# Nanobody substitutions against the ATP synthase epsilon chain

A glutamate projects from a helix of the target, and the starting nanobody gathers its CDR2 loop around it. The target is the ATP synthase epsilon chain from Planctomycetota. All structures and binding effects here, however plausible, are computed rather than measured.

Target sequence: MVGLLRGKFQVVLLTPKAKLLEARVGSVVLPAHDGQMGILRNHCPTLAELGFGVMQVREIADRSDAFYIIEGGFVRISENHVTVLAYAVTTFEGKTAKEADLMVSHAQSVVAGQEYIRSQQESISRKKAEYIIQMAELAAVQSPEMTDQ

Starting nanobody: QVQLVESGGGLVQAGGSLRLSCAASGFTLGKYVTAWFRRAPGKEREFVAAITGTFGYTYYTDSVKGRFTISRDHAKNTVSLQMNSLRPEDTAVYYCARRPWHLVGARDEDFYYWGQGTRVTVSA

In silico complex, binder last:
Amino acid sequence: MVGLLRGKFQVVLLTPKAKLLEARVGSVVLPAHDGQMGILRNHCPTLAELGFGVMQVREIADRSDAFYIIEGGFVRISENHVTVLAYAVTTFEGKTAKEADLMVSHAQSVVAGQEYIRSQQESISRKKAEYIIQMAELAAVQSPEMTDQ
Amino acid sequence: QVQLVESGGGLVQAGGSLRLSCAASGFTLGKYVTAWFRRAPGKEREFVAAITGTFGYTYYTDSVKGRFTISRDHAKNTVSLQMNSLRPEDTAVYYCARRPWHLVGARDEDFYYWGQGTRVTVSA
Repeated sequence: MVGLLRGKFQVVLLTPKAKLLEARVGSVVLPAHDGQMGILRNHCPTLAELGFGVMQVREIADRSDAFYIIEGGFVRISENHVTVLAYAVTTFEGKTAKEADLMVSHAQSVVAGQEYIRSQQESISRKKAEYIIQMAELAAVQSPEMTDQ
Repeated sequence: QVQLVESGGGLVQAGGSLRLSCAASGFTLGKYVTAWFRRAPGKEREFVAAITGTFGYTYYTDSVKGRFTISRDHAKNTVSLQMNSLRPEDTAVYYCARRPWHLVGARDEDFYYWGQGTRVTVSA
């Protein structure tokens, strides 16, 4: 274990279908019911309901930061172990650049009020479209390959 | 056609302040990251700061944190760089650039659109 994992804690992200993340990380931000919840090592024991928003996971060993749209669920925090049980998750992970760009383009069209999108594709709410754009922008300003730290 | 035009460069004393502006025409979509780069005499162009189009997330190179602030104005479709506590080593030509959101990193080869640059000189 290299120094990047010191001061870390375990995070697990689960949906009914899959385990999407299991890693030691430096920080997590979650969409709690009434606002954003920030989690660092040694967070007090907590059980909370999640709302709708972007989960941010930072300082993951050997990989870039991770971002997920959480659509409800629960979080349990105990003894430096954070378990997120999400009802549904949207992510760019596992998508090609073209697939991810199509998702963002569709979301931008929804936000702009373009009606043709709703008649040709599975509709998404304006709220989810805004979160897709937010997730894209968060991903866009982080990189393990940036040379000017 | 997308164009980026920088303005606000000039001569300033060390410890002073200067505000650069980057005007964009042709599109305002949030699919782009707007960044400032600079090239000092005899050096390679280096990343300074970046901001995203819709939510305004920012990233700064370490040497300017706390001194420079990148911001945007949706109504004017501009991105600005407020430079405070300027030092002689901040002397450079400053460039505004944009890249698509799905390219990661702050390397200049990831940026597709560039302005012509605006010169900043910080005298001792």

That glutamate is target E137. Numbering runs sequentially along each chain and follows no antibody scheme. Each step makes one substitution in the best design so far and is compared with that design.

## Step 1: K31→L

Binder K31, in CDR1, rests against target Q108. What happens when leucine replaces it?

Result: The substitution is predicted to stabilize the complex and is carried forward. L31 keeps the Q108 contact and adds target V104 and I133, a nonpolar patch that probably suits leucine better than lysine. Elsewhere, binder F55 stops packing against target E137, and binder Y59 and A106 lose touch with target M146.

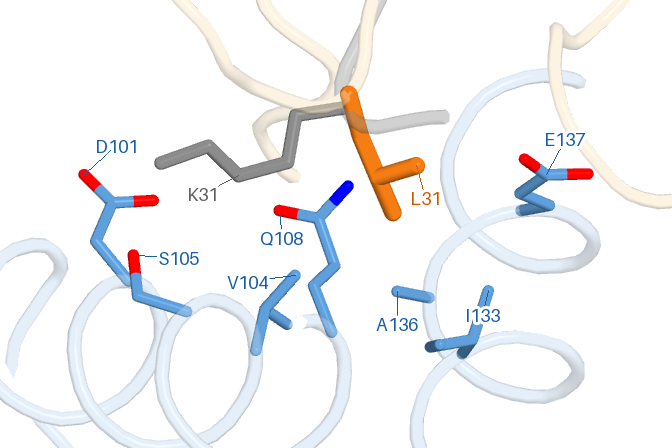
K31→L near target V104, Q108 and I133, with the old side chain in gray, the new one in orange and target residues in blue. Here and below, any dashes link polar atoms that lie close in one sampled model; the description keeps to bonds found in a majority of the models.

## Step 2: H102→Y

In CDR3, binder H102 forms a hydrogen bond with target D101. How does tyrosine compare?

Result: Tyrosine is expected to enhance affinity, and it is kept along with L31. Y102 lies against target A97 and D101. The broader contact of its larger ring seems to outweigh the lost hydrogen bond.

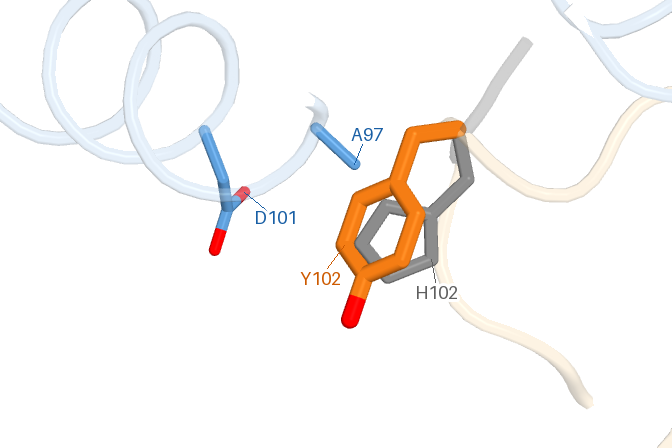
H102→Y beside target A97 and D101.

## Step 3: W101→Q

Binder W101, also in CDR3, sits among target F92, A100, V104 and A136 and hydrogen-bonds to D101. What does glutamine do here?

Result: The predicted loss is large, and the variant cannot be reliably placed on the target. Glutamine can form hydrogen bonds, but it probably cannot cover the nonpolar surface that the indole ring does.

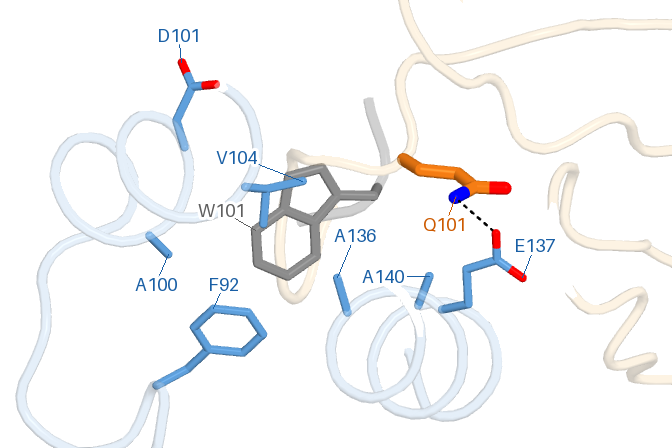
W101→Q among target F92, A100, D101, V104 and A136.

## Step 4: L31→K

With Y102 present, binder L31 touches target V104, I133 and E137. What follows from restoring lysine?

Result: The modelled interface deteriorates, so L31 stays. K31 forms a salt bridge with target D101, hydrogen-bonds to S105 and touches Q108. Binder V33 and Y59 gain contacts with target A140 and S143, respectively, while binder G53 loses its backbone hydrogen bond to target E137. The new polar bonds, which compete with water, may be worth less than leucine's nonpolar packing.

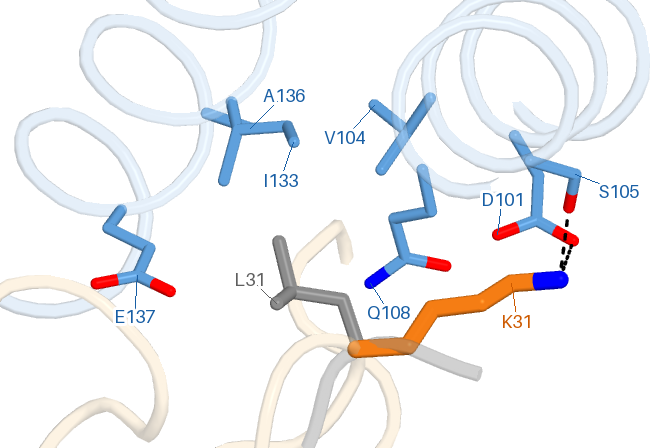
L31→K with target D101, V104, S105, Q108, I133 and E137.

## Step 5: F55→K

Binder F55, in CDR2, lies along target I133, Q134 and E137, with a backbone hydrogen bond to E137. How does lysine fare so near this glutamate?

Result: Lysine is predicted to be highly damaging, and no dependable binding arrangement emerges. A complementary charge apparently cannot make up for the missing ring.

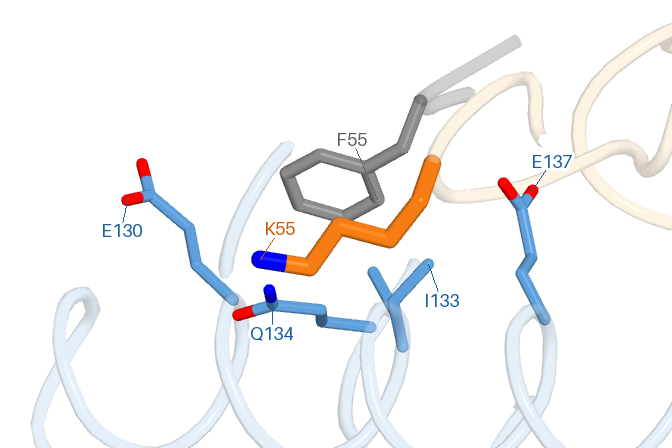
F55→K, overlaid on the earlier design's pose, near target E130, I133, Q134 and E137.

## Step 6: F55→M

What if methionine takes the place of binder F55 against target I133, Q134 and E137?

Result: This is expected to reduce affinity sharply. M55 retains the Q134 and E137 contacts and the backbone hydrogen bond, but it misses I133 and the nanobody shifts. Hydrophobicity alone seems insufficient without the ring's flat, rigid shape.

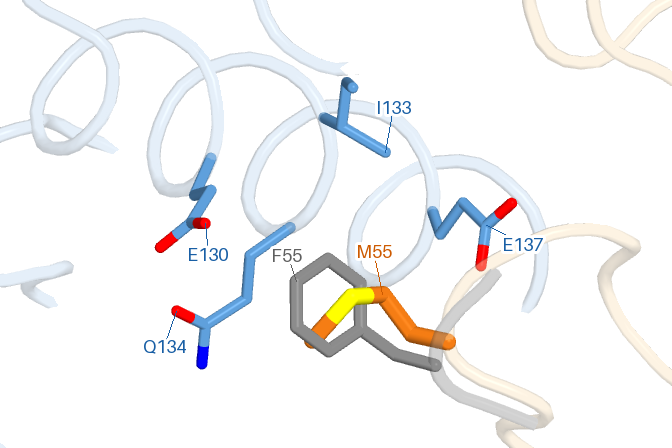
F55→M beside target I133, Q134 and E137.

## Step 7: R107→A

Binder R107, in CDR3, only grazes target D148. What is the effect of trimming it to alanine?

Result: The modelled interface deteriorates severely. A107 has no lasting contact with the target, and the nanobody moves. Binder L31 parts from target I133, and binder G53 loses its backbone bond to target E137. Arginine's faint contact does not explain so large an effect, though its charge or its support of the loop might.

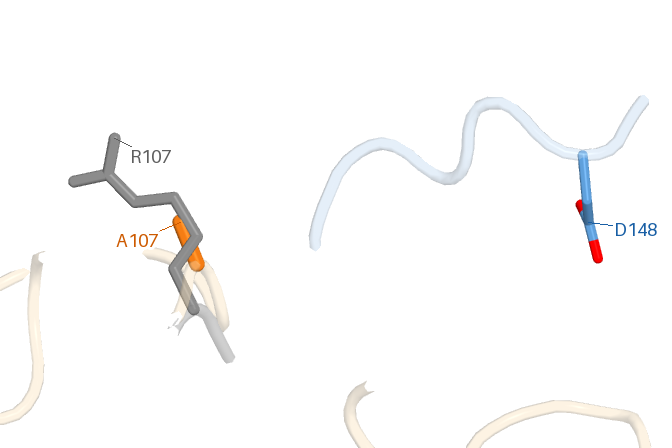
R107→A near target D148.

## Step 8: T52→W

In CDR2, binder T52 hydrogen-bonds to target E137 and nestles against both E137 and V141. What does tryptophan bring?

Result: It is predicted to destabilize the complex greatly, leaving the nanobody's position uncertain. The indole is probably too bulky for the space that threonine occupies beside the helix.

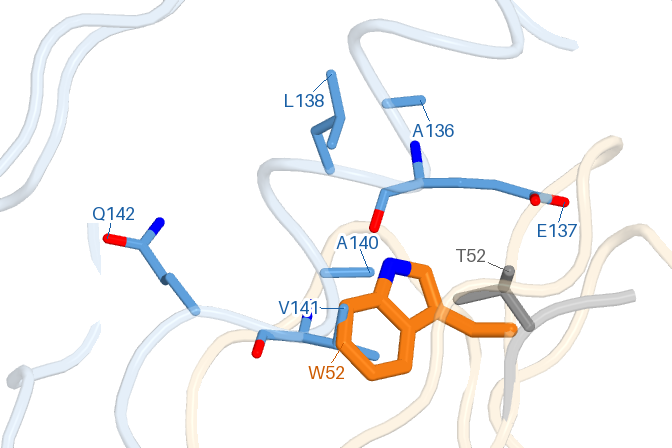
T52→W, superimposed on the earlier design's pose, with target E137, A140 and V141.

## Step 9: G30→L

Binder G30, in CDR1, makes a backbone hydrogen bond to target Q108. How does the design respond to leucine here?

Result: A large predicted loss follows, with no well-defined bound structure. A side chain may crowd this spot, or the loop may need a backbone conformation that glycine adopts most easily.

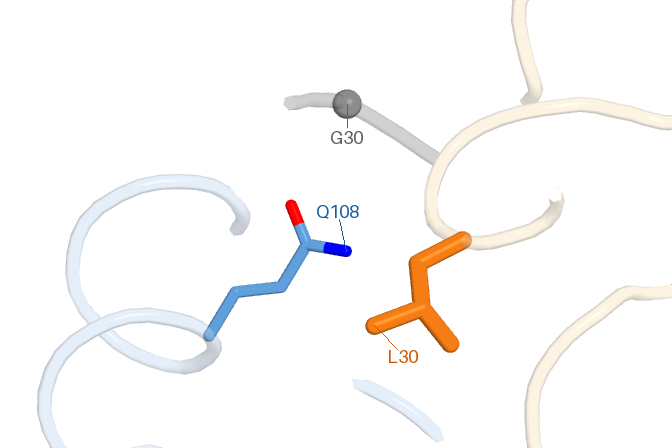
G30→L, placed on the earlier design's pose, beside target Q108.

## Step 10: G30→E

Suppose binder G30, with its backbone bond to target Q108, becomes glutamate instead. What then?

Result: Glutamate is also predicted to be very damaging and yields no trustworthy placement. Since both a nonpolar and a charged residue fare badly, glycine's small size or backbone freedom is probably what matters.

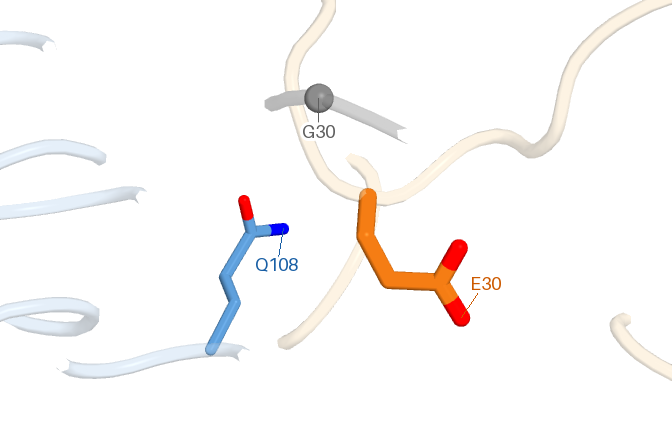
G30→E, overlaid on the earlier design's pose, beside target Q108.

## Step 11: F55→R

Arginine ends in a flat, positively charged group. How does it perform in place of binder F55, which contacts target I133, Q134 and E137?

Result: Arginine is expected to reduce affinity greatly, and the model settles on no clear arrangement. Together with lysine and methionine, it suggests that a flexible chain is a poor substitute for this aromatic ring.

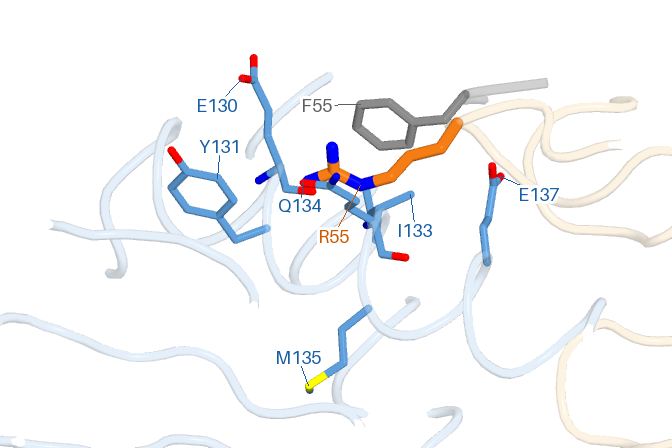
F55→R, superimposed on the earlier design's pose, near target E130, I133, Q134 and E137.

## Step 12: T52→G

Glycine removes the side chain of binder T52, which touches target V141 and hydrogen-bonds to E137. What is the consequence?

Result: The predicted loss is severe, and the binding geometry is unresolved. With both tryptophan and glycine disfavored, the position seems to need a compact side chain, probably helped by a hydroxyl for E137.

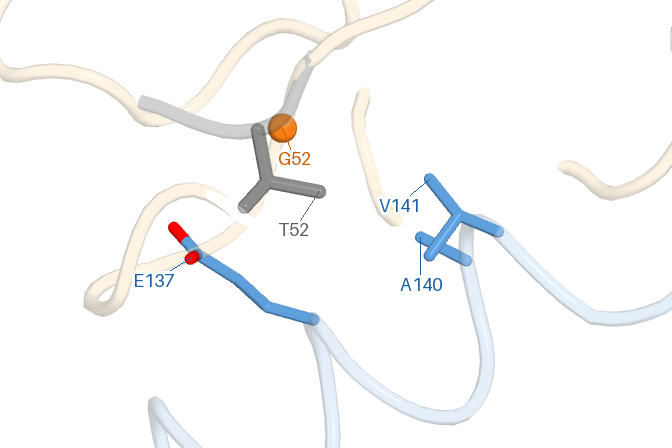
T52→G, placed on the earlier design's pose, with target E137, A140 and V141.

## Step 13: R107→K

Binder R107 makes only glancing contact with target D148. What changes with lysine?

Result: Lysine is predicted to be tolerated, with essentially no change, and the best design so far keeps R107. K107 forms a salt bridge with D148. The contrast with alanine suggests that a long, positive side chain is the useful feature.

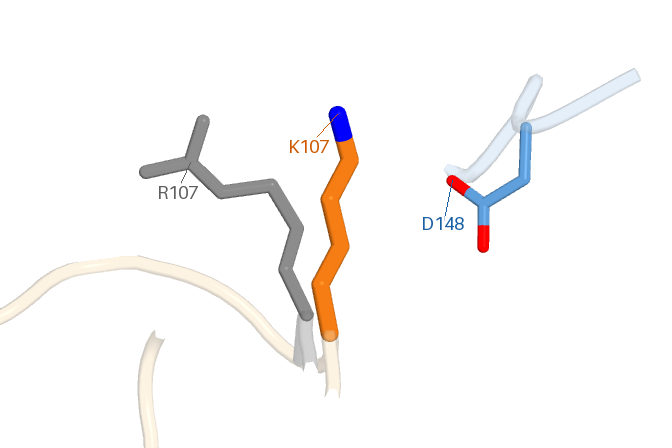
R107→K near target D148.

## Step 14: V33→I

Binder V33, in CDR1, lightly brushes target A140. What difference does isoleucine's extra carbon make?

Result: The substitution is predicted to destabilize the complex strongly. I33 contacts target A140 and M146, and binder Y59 also reaches M146. However, the nanobody shifts and binder G53 loses its backbone bond to target E137. The added bulk may push CDR2 out of position.

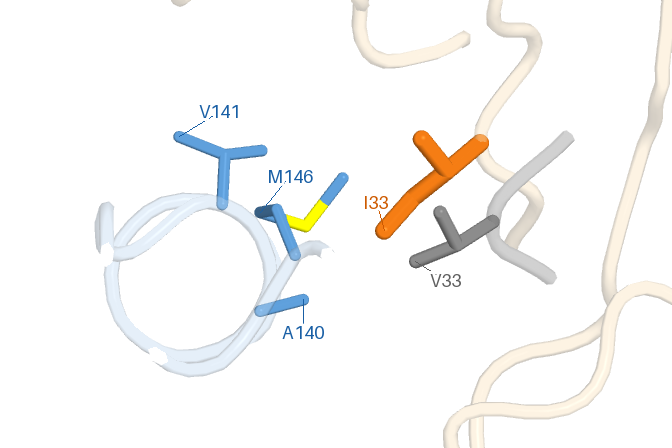
V33→I with target A140, V141 and M146.

## Step 15: G53→W

Binder G53, in CDR2, hydrogen-bonds to target E137 through its backbone. What happens when it becomes tryptophan?

Result: Tryptophan is predicted to be advantageous and is carried forward. W53 preserves the backbone bond but adds no target contact, so the contacts do not explain the gain. One possibility is that it steadies the loop.

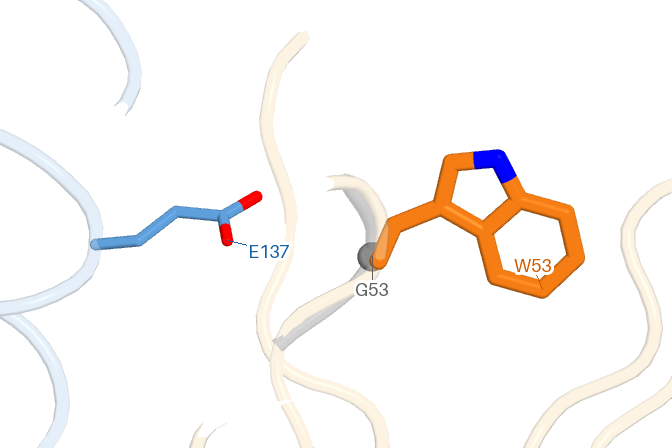
G53→W beside target E137.

## Step 16: G56→F

Further along CDR2, binder G56 is just within reach of target E137. How does phenylalanine fare here?

Result: The modelled interface deteriorates greatly, so G56 stays. F56 still only skims E137, while binder L31 loses its contact with that target residue. These small changes leave the size of the loss unexplained, although the turn may depend on glycine.

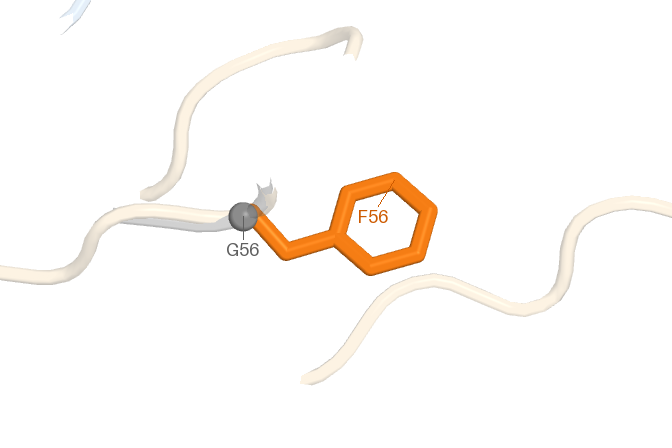
G56→F, with no target residue close enough to be drawn.

## The resulting design

The best design of the series carries K31→L/G53→W/H102→Y. It shows a large predicted gain over the start, and its interface is modelled with confidence.

Final nanobody: QVQLVESGGGLVQAGGSLRLSCAASGFTLGLYVTAWFRRAPGKEREFVAAITWTFGYTYYTDSVKGRFTISRDHAKNTVSLQMNSLRPEDTAVYYCARRPWYLVGARDEDFYYWGQGTRVTVSA

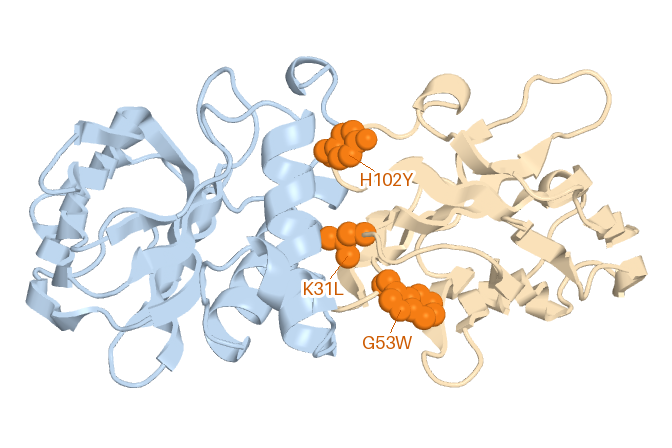
The whole final complex, with the target in pale blue, the binder in pale orange and side chains that differ from the start as orange spheres.

## What this target wants from a binder

The predictions favor a CDR2 that surrounds target E137 with hydrogen bonds, from binder T52 and T54 and from the backbone of positions 53 to 55. Position 52 does best with compact threonine, position 53 benefits from tryptophan, and position 55 favors an aromatic ring against target I133 and Q134. Binder Y57 bonds to target Q134 and binder R99 to the backbone of target A140, though neither is varied here.

Nonpolar packing appears to carry much of the rest. The models prefer binder L31 against target V104 and I133, binder W101 among target F92, A100, V104 and A136, and binder Y102 beside target A97 and D101. At binder position 107, near target D148, they accept either arginine or lysine.

On the binder, the predictions argue against giving up the rings at 55 and 101, enlarging or removing the side chain at 52, shortening 107 to alanine, and adding bulk at G30, V33 or G56. Extra contacts alone do not ensure a predicted gain, particularly when a backbone hydrogen bond to target E137 is lost in exchange.